Engineer: A proline on a helix of the DNA repair protein RecO has three binder side chains gathered around it. RecO is our target, and the design is a 70-residue minibinder.

Target sequence: MDITTRGFVLSAVKYGDTRLILRIYTQEFGLRSFIVGNAFAKNKSAALYFPLASVEVFFRLKNNSTLVNAKQLSAANYFHTIHVNPVKSTMVMFLAEVMQMVLKEEESNTLLYRYLEENLIRFDEREKNYADFHLWFLMQLTKFLGFFPNIEAMEQDYFDLENGVFTSESVHVEHLTQTQTQLWKALLQLDFREKQSSAFNQSQRRELLHLLMKYYQIHLPNFFQPKSLEVLHEIFS

Starting binder: MEKTEKIIKELIKKNGQEYWFDFLPIFMKGMRKFEKENGAKKGDKVLKQIIAHLFHLAFFNDEDVKEILS

Modelled complex:
Amino acid sequence: MDITTRGFVLSAVKYGDTRLILRIYTQEFGLRSFIVGNAFAKNKSAALYFPLASVEVFFRLKNNSTLVNAKQLSAANYFHTIHVNPVKSTMVMFLAEVMQMVLKEEESNTLLYRYLEENLIRFDEREKNYADFHLWFLMQLTKFLGFFPNIEAMEQDYFDLENGVFTSESVHVEHLTQTQTQLWKALLQLDFREKQSSAFNQSQRRELLHLLMKYYQIHLPNFFQPKSLEVLHEIFS
Amino acid sequence: MEKTEKIIKELIKKNGQEYWFDFLPIFMKGMRKFEKENGAKKGDKVLKQIIAHLFHLAFFNDEDVKEILS
Repeated sequence: MDITTRGFVLSAVKYGDTRLILRIYTQEFGLRSFIVGNAFAKNKSAALYFPLASVEVFFRLKNNSTLVNAKQLSAANYFHTIHVNPVKSTMVMFLAEVMQMVLKEEESNTLLYRYLEENLIRFDEREKNYADFHLWFLMQLTKFLGFFPNIEAMEQDYFDLENGVFTSESVHVEHLTQTQTQLWKALLQLDFREKQSSAFNQSQRRELLHLLMKYYQIHLPNFFQPKSLEVLHEIFS
Repeated sequence: MEKTEKIIKELIKKNGQEYWFDFLPIFMKGMRKFEKENGAKKGDKVLKQIIAHLFHLAFFNDEDVKEILS
């Protein structure tokens, strides 16, 4: 059965001399791997293989095969700024690397797909004050991953990363400092979709990203620091 | 940045990866704007790091990536 689905490219890996394997988070079939033949030909575009590139893939679904040939690959959403703005490019490289570690194979999630698509389009259209995007995106993403912070006791002065709760001072488990907890609260209250100005300065963003990476690592056993984090630190330095 | 861009183009041709030539001019326009706003040293370093990451992930061997970073 021939199928067309939309998706976002998470990675591209060389497969022999002329082919790529693309891992694509698809709307209807979850995270799947595709072989792209003649991937390096003159009529192909690197933009289609870029991290979080928005693509449409045409393929034949076979007998529960985990790896299929992409009969055709084309752009689904045309990004105007992400590929030409190095700050945005680096941010999506980083987010794609995170998503590779956290998304589940072959399980579709319509709400997560819509979350990704709507917010990448919004990010692409955002001309200024977009530096908080990846922080907000990662915090909200935890809703889909099952460890969004519990906000019931948000008036408390400390946050316990391991249990994902606000708490009073002095438990034997590691909690955030008061200053770190205030930043964490501000991030939880941020709605990037509504706020048109920057919520954080560079020092605050660096700290929040550190806390988010720690939070992900605590709650996701196979999560490790993305390689692209170094590029992200350089571009914002 | 001009030297780094030349190396990138040479590696693309050497490895038969000309599909990059549609993307590269658009990306380099953005990198030249970034360089103007942030200085030549930082611009070149960021260009090297972004391209090395993309090349390493997708298509090129470690030796080509190392050449870009050098």

Analyst: Every structure and outcome here is a computed prediction, with nothing measured in an assay. That proline is RecO Pro86, met by binder Met31, Phe34 and Ile50. Each candidate is made from the best design so far, the parent, and compared with it.

Engineer: The first candidate changes binder phenylalanine 34 to serine and leucine 54 to isoleucine. What happens?

Analyst: Phe34 touches RecO Pro86, Val87 and Ile235, and Leu54 meets RecO Phe50, Pro51 and Met93. The candidate ranks far lower. No reliable pose emerges. Disturbing two hydrophobic patches may be responsible, but neither replacement is isolated.

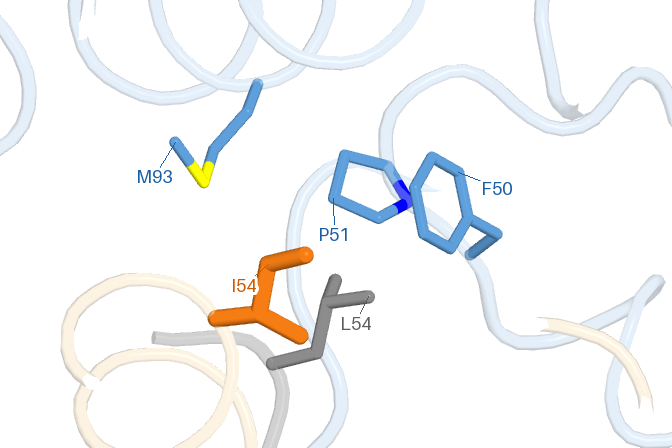
Leucine 54 to isoleucine beside RecO Phe50, Pro51 and Met93, with the old side chain gray, the new orange and target residues blue. In every panel, a dashed line is a polar contact in that particular model; the discussion ignores those that don't recur across predictions.

Engineer: What about phenylalanine 23 to isoleucine?

Analyst: Phe23, on the binder's second helix, rests against RecO Phe50 and His83. This one ranks lower. Isoleucine only grazes RecO Ala46 and Phe50, and binder Phe34 and Ala58 lose contacts too. The shorter side chain probably lacks the ring's reach.

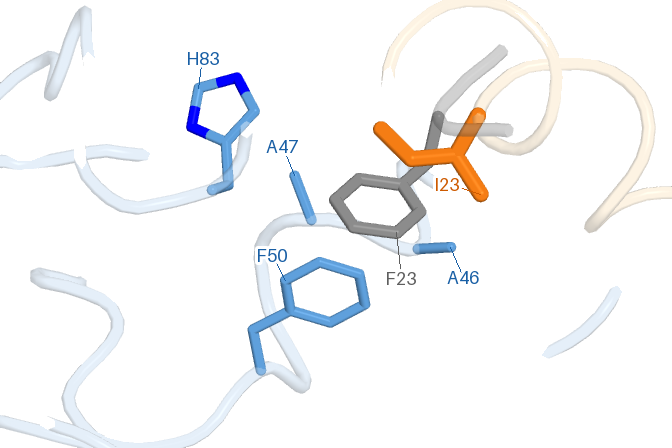
Phenylalanine 23 to isoleucine, with RecO Ala46, Phe50 and His83.

Engineer: And tyrosine 19 to phenylalanine with leucine 57 to lysine?

Analyst: Tyr19, on the second helix, lies among RecO Phe40, Lys44, Ala46 and Tyr49. Binder loop residue Leu57 brushes RecO Ala12 and Val13. The pair ranks higher and becomes the parent. Phe19 keeps those partners and adds RecO Ser45, while Lys57 meets RecO Val13 and forms a backbone hydrogen bond with Lys14, which binder Ala58 gives up. Either replacement could supply the gain.

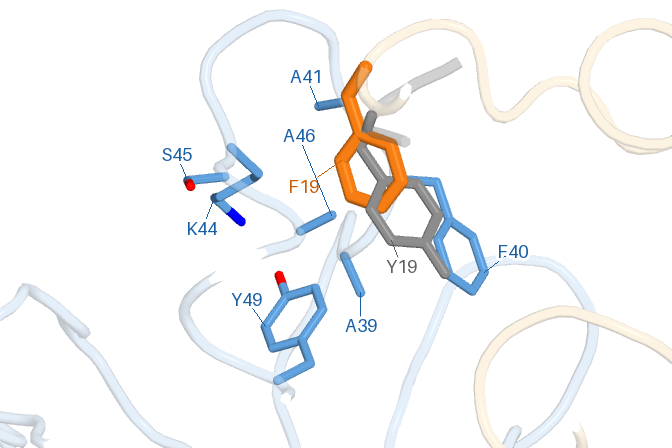
Tyrosine 19 to phenylalanine, with RecO Phe40, Lys44, Ser45, Ala46 and Tyr49.

Engineer: How do phenylalanine 19 to proline and phenylalanine 27 to aspartate fare?

Analyst: Phe19 has the contacts just described, and Phe27, further along its helix, skims RecO His83 and Val84. Together they rank far lower. Pro19 hardly reaches RecO Phe40, and Asp27 sits against RecO Val84. Lost packing and a charge beside a hydrophobic group are both plausible costs.

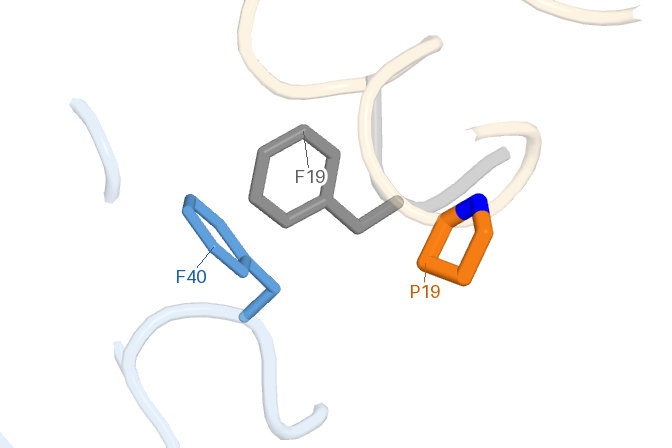
Phenylalanine 19 to proline near RecO Phe40, with the old binder overlaid on the new pose.

Engineer: Suppose the only replacement is phenylalanine 27 to histidine.

Analyst: Phe27 has just that light contact with RecO His83 and Val84. Histidine ranks lower. It skims the same residues, so the contacts don't explain the drop.

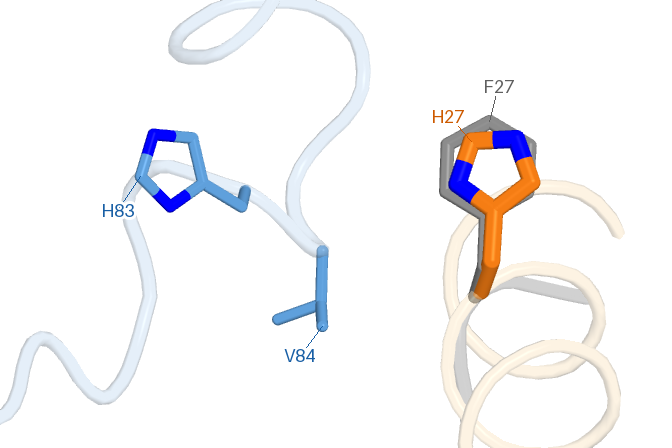
Phenylalanine 27 to histidine, with RecO His83 and Val84.

Engineer: What does phenylalanine 23 to tryptophan do?

Analyst: In this parent, Phe23 leans on RecO Phe50 and Val84. The candidate ranks far higher and is carried forward. Trp23 retains the Phe50 contact and hydrogen-bonds to the backbone of RecO His83, while binder Phe27 settles onto RecO Val84 and Pro86. The indole likely suits this spot because it combines a broad aromatic face with an NH donor, which phenylalanine and isoleucine side chains lack.

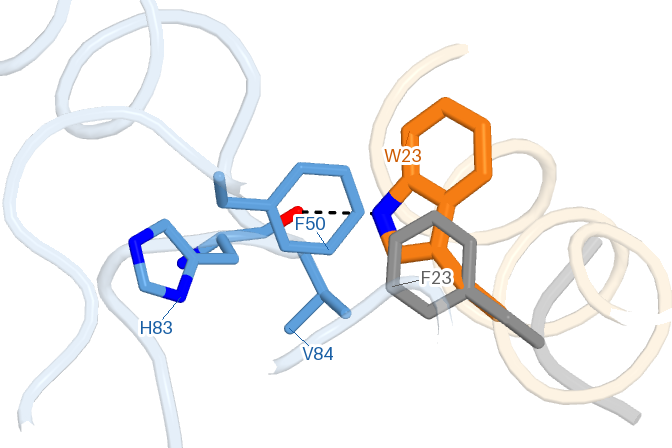
Phenylalanine 23 to tryptophan, with RecO Phe50, His83 and Val84.

Engineer: Take glycine 16 to isoleucine with phenylalanine 27 to tyrosine.

Analyst: Gly16, in a binder loop, grazes RecO Phe40, and Phe27 now covers RecO Val84 and Pro86. The result ranks far lower. Ile16 finds no lasting contact. Tyr27 touches RecO Pro86 and Ser89 and hydrogen-bonds to Thr90, but binder Ile50 leaves Pro86. The hydroxyl may displace the ring, or the loop may need glycine's flexibility.

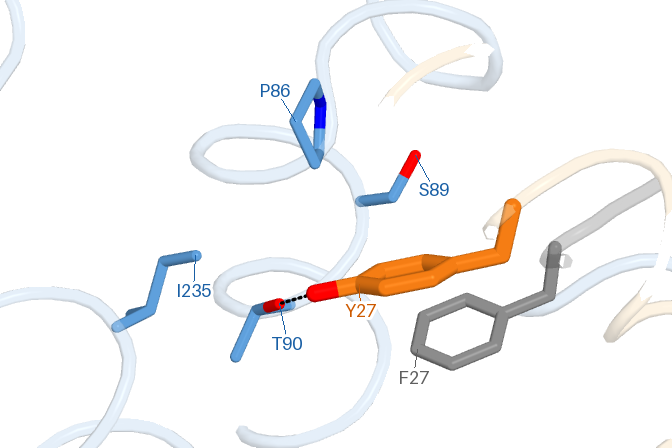
Phenylalanine 27 to tyrosine near RecO Pro86, Ser89 and Thr90, with the old binder overlaid on the new pose.

Engineer: And glutamine 17 to methionine plus lysine 42 to arginine?

Analyst: Loop residue Gln17 lies against RecO Phe40. Lys42, on the binder's third helix, touches RecO Ile235 and hydrogen-bonds to its backbone and that of Ser237. The ranking is about the same, so the parent stays. Met17 scarcely meets Phe40, while Arg42 adds hydrogen bonds to RecO Glu234 and Ser237. Those bonds may gain little in competition with water, or the replacements may cancel.

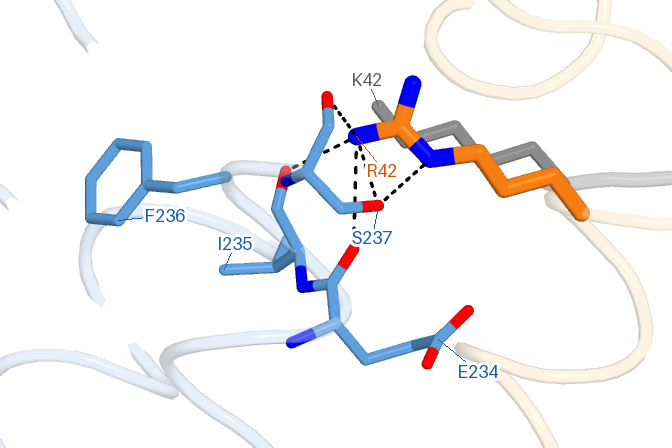
Lysine 42 to arginine, with RecO Glu234, Ile235 and Ser237.

Engineer: What about methionine 31 to isoleucine and alanine 58 to aspartate?

Analyst: Met31, on the second helix, touches RecO Pro86, and loop residue Ala58 meets Ala12 and Val13 on a RecO strand. This pair ranks far lower. Ile31 still reaches Pro86, and Asp58 keeps Val13 and gains a backbone hydrogen bond with RecO Lys14. The contacts explain little. Beta branching in a helix or a carboxylate beside nonpolar groups could be costly.

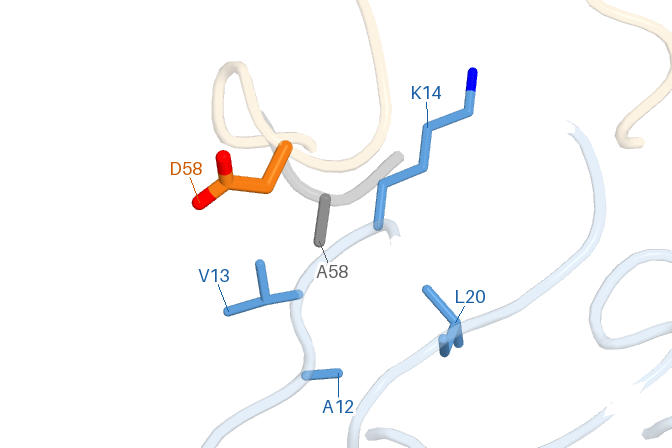
Alanine 58 to aspartate, with RecO Ala12, Val13, Lys14 and Leu20.

Engineer: Consider phenylalanine 27 to leucine with glycine 30 to asparagine.

Analyst: Phe27 rests on RecO Val84 and Pro86, which Gly30, a helical turn away, lightly touches. The candidate ranks far lower, and its placement is uncertain. Asparagine may crowd a close approach, or leucine may substitute poorly for the ring.

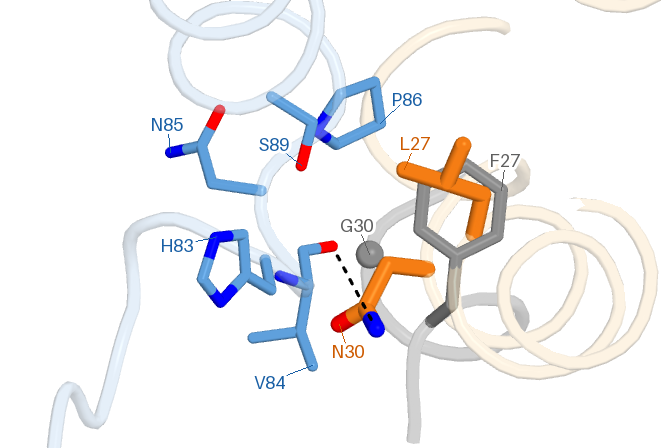
Phenylalanine 27 to leucine and glycine 30 to asparagine, with RecO His83, Val84 and Pro86.

Engineer: How about tryptophan 20 to leucine and glutamine 49 to leucine?

Analyst: Trp20, on the second helix, contacts RecO Ala46 and Phe50. Gln49, on the third, contacts RecO Val231 and Glu234. Ranking higher, this becomes the parent. Leu20 only brushes the old partners, Leu49 keeps both of its own, and binder Phe55 and Phe59 gain contact with RecO Phe50. Leucine may suit the nonpolar Val231 better, or removing tryptophan may let other rings close in.

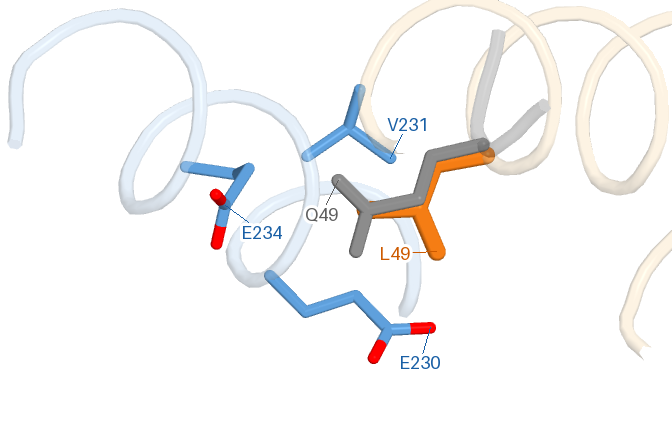
Glutamine 49 to leucine, with RecO Glu230, Val231 and Glu234.

Engineer: What comes of lysine 42 to arginine with leucine 54 to glutamate?

Analyst: Lys42 holds the backbone of RecO Ile235 and Ser237, and Leu54 sits on RecO Phe50, Pro51 and Met93. The combination ranks lower. Arg42 keeps those bonds. Glu54 hydrogen-bonds to RecO Ser89 but leaves Phe50, and binder His53 loses its bond to RecO Glu230. An acid in a hydrophobic patch is the likelier cost, since arginine appeared earlier in a neutral pair.

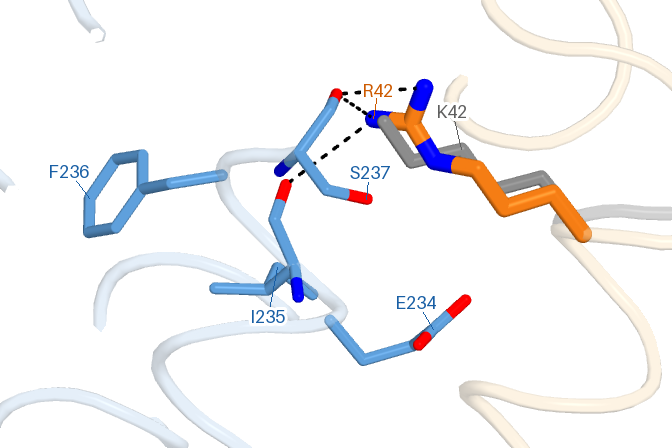
Lysine 42 to arginine, with RecO Ile235, Phe236 and Ser237.

Engineer: And phenylalanine 19 to leucine alone?

Analyst: Phe19 spans RecO Phe40, Lys44, Ser45, Ala46 and Tyr49. The candidate ranks about level and isn't kept. Leu19 retains RecO Phe40, Lys44 and Ala46, and binder Leu20 gains RecO Phe50. A sizeable hydrophobic side chain seems sufficient here.

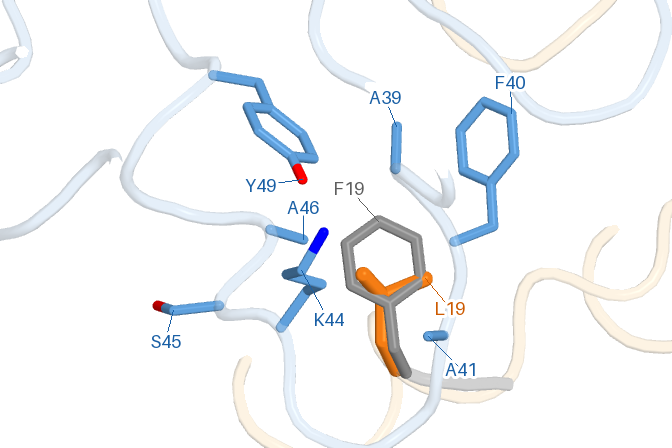
Phenylalanine 19 to leucine, with RecO Phe40, Lys44, Ala46 and Tyr49.

Engineer: What about leucine 54 to lysine and alanine 58 to isoleucine?

Analyst: Leu54 touches RecO Phe50, Pro51 and Met93, and Ala58 touches RecO Ala12. The rank is essentially unchanged, and the parent stays. Lys54 keeps only Phe50, while Ile58 reaches RecO Leu20 as well as Ala12. Lysine's long carbon chain may partly stand in for leucine, or isoleucine may offset a loss.

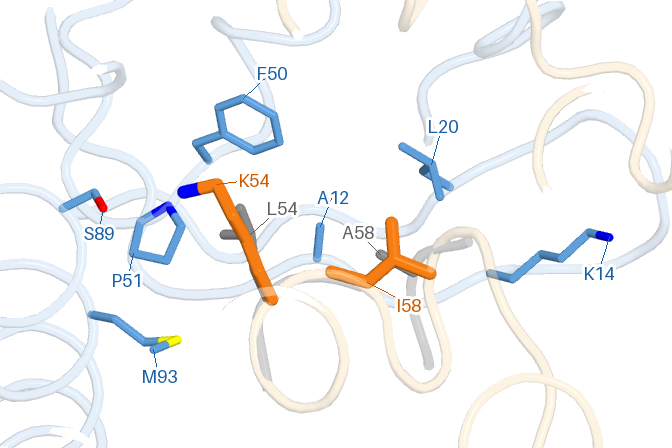
Alanine 58 to isoleucine and leucine 54 to lysine, with RecO Ala12, Leu20, Phe50 and Met93.

Engineer: How do methionine 31 to aspartate and phenylalanine 55 to leucine fare?

Analyst: Met31 lies on RecO Pro86, and Phe55, on the third helix, on RecO Phe50. They rank far lower, with no dependable pose. A charge against the proline or the missing ring could each be responsible.

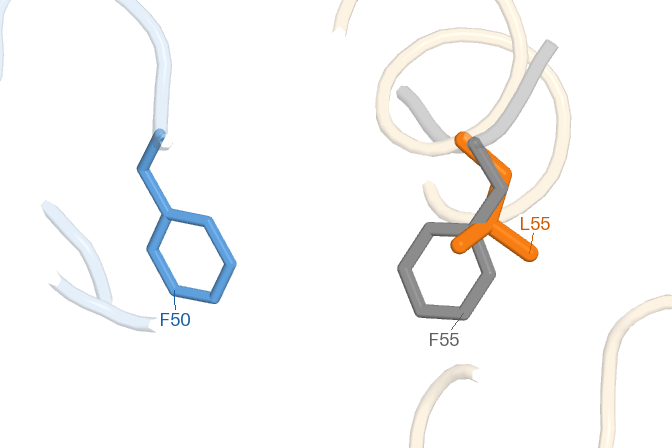
Phenylalanine 55 to leucine, with RecO Phe50.

Engineer: Which design ranks highest overall?

Analyst: The one carrying tyrosine 19 to phenylalanine, tryptophan 20 to leucine, phenylalanine 23 to tryptophan, glutamine 49 to leucine and leucine 57 to lysine. It ranks far higher than the start, with a confidently predicted interface.

Its sequence: MEKTEKIIKELIKKNGQEFLFDWLPIFMKGMRKFEKENGAKKGDKVLKLIIAHLFHKAFFNDEDVKEILS

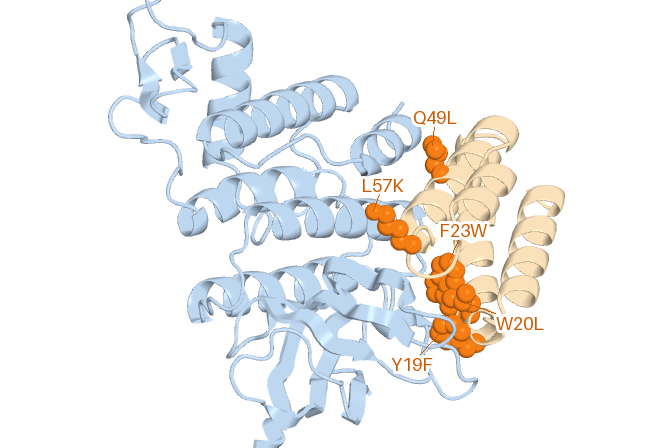
The whole final complex, with RecO pale blue, the binder pale orange and side chains that differ from the start as orange spheres.

Engineer: So what does RecO want from a binder?

Analyst: The predictions favor a broad hydrophobic face with a few well-placed hydrogen bonds. The clearest preference is tryptophan at binder position 23, bridging RecO Phe50 and the His83 backbone. Position 27 favors phenylalanine over RecO Val84 and Pro86, although only histidine is compared alone. Position 19 accepts phenylalanine or leucine against RecO Phe40.

Paired replacements give less certain support for keeping binder Met31 and Phe34 around RecO Pro86 and Val87, Leu54 and Phe55 on RecO Phe50, Leu49 on RecO Val231, and Lys57 beside the strand. Lysine or arginine at binder position 42 can reach the backbone at RecO's end.

Among binder residues, the predictions disfavor isoleucine at 23 and histidine at 27. More tentatively, they disfavor proline at 19, serine at 34, acids at 27, 31, 54 or 58, and larger residues for Gly16 and Gly30. They favor a new hydrogen bond most when the surrounding hydrophobic packing survives.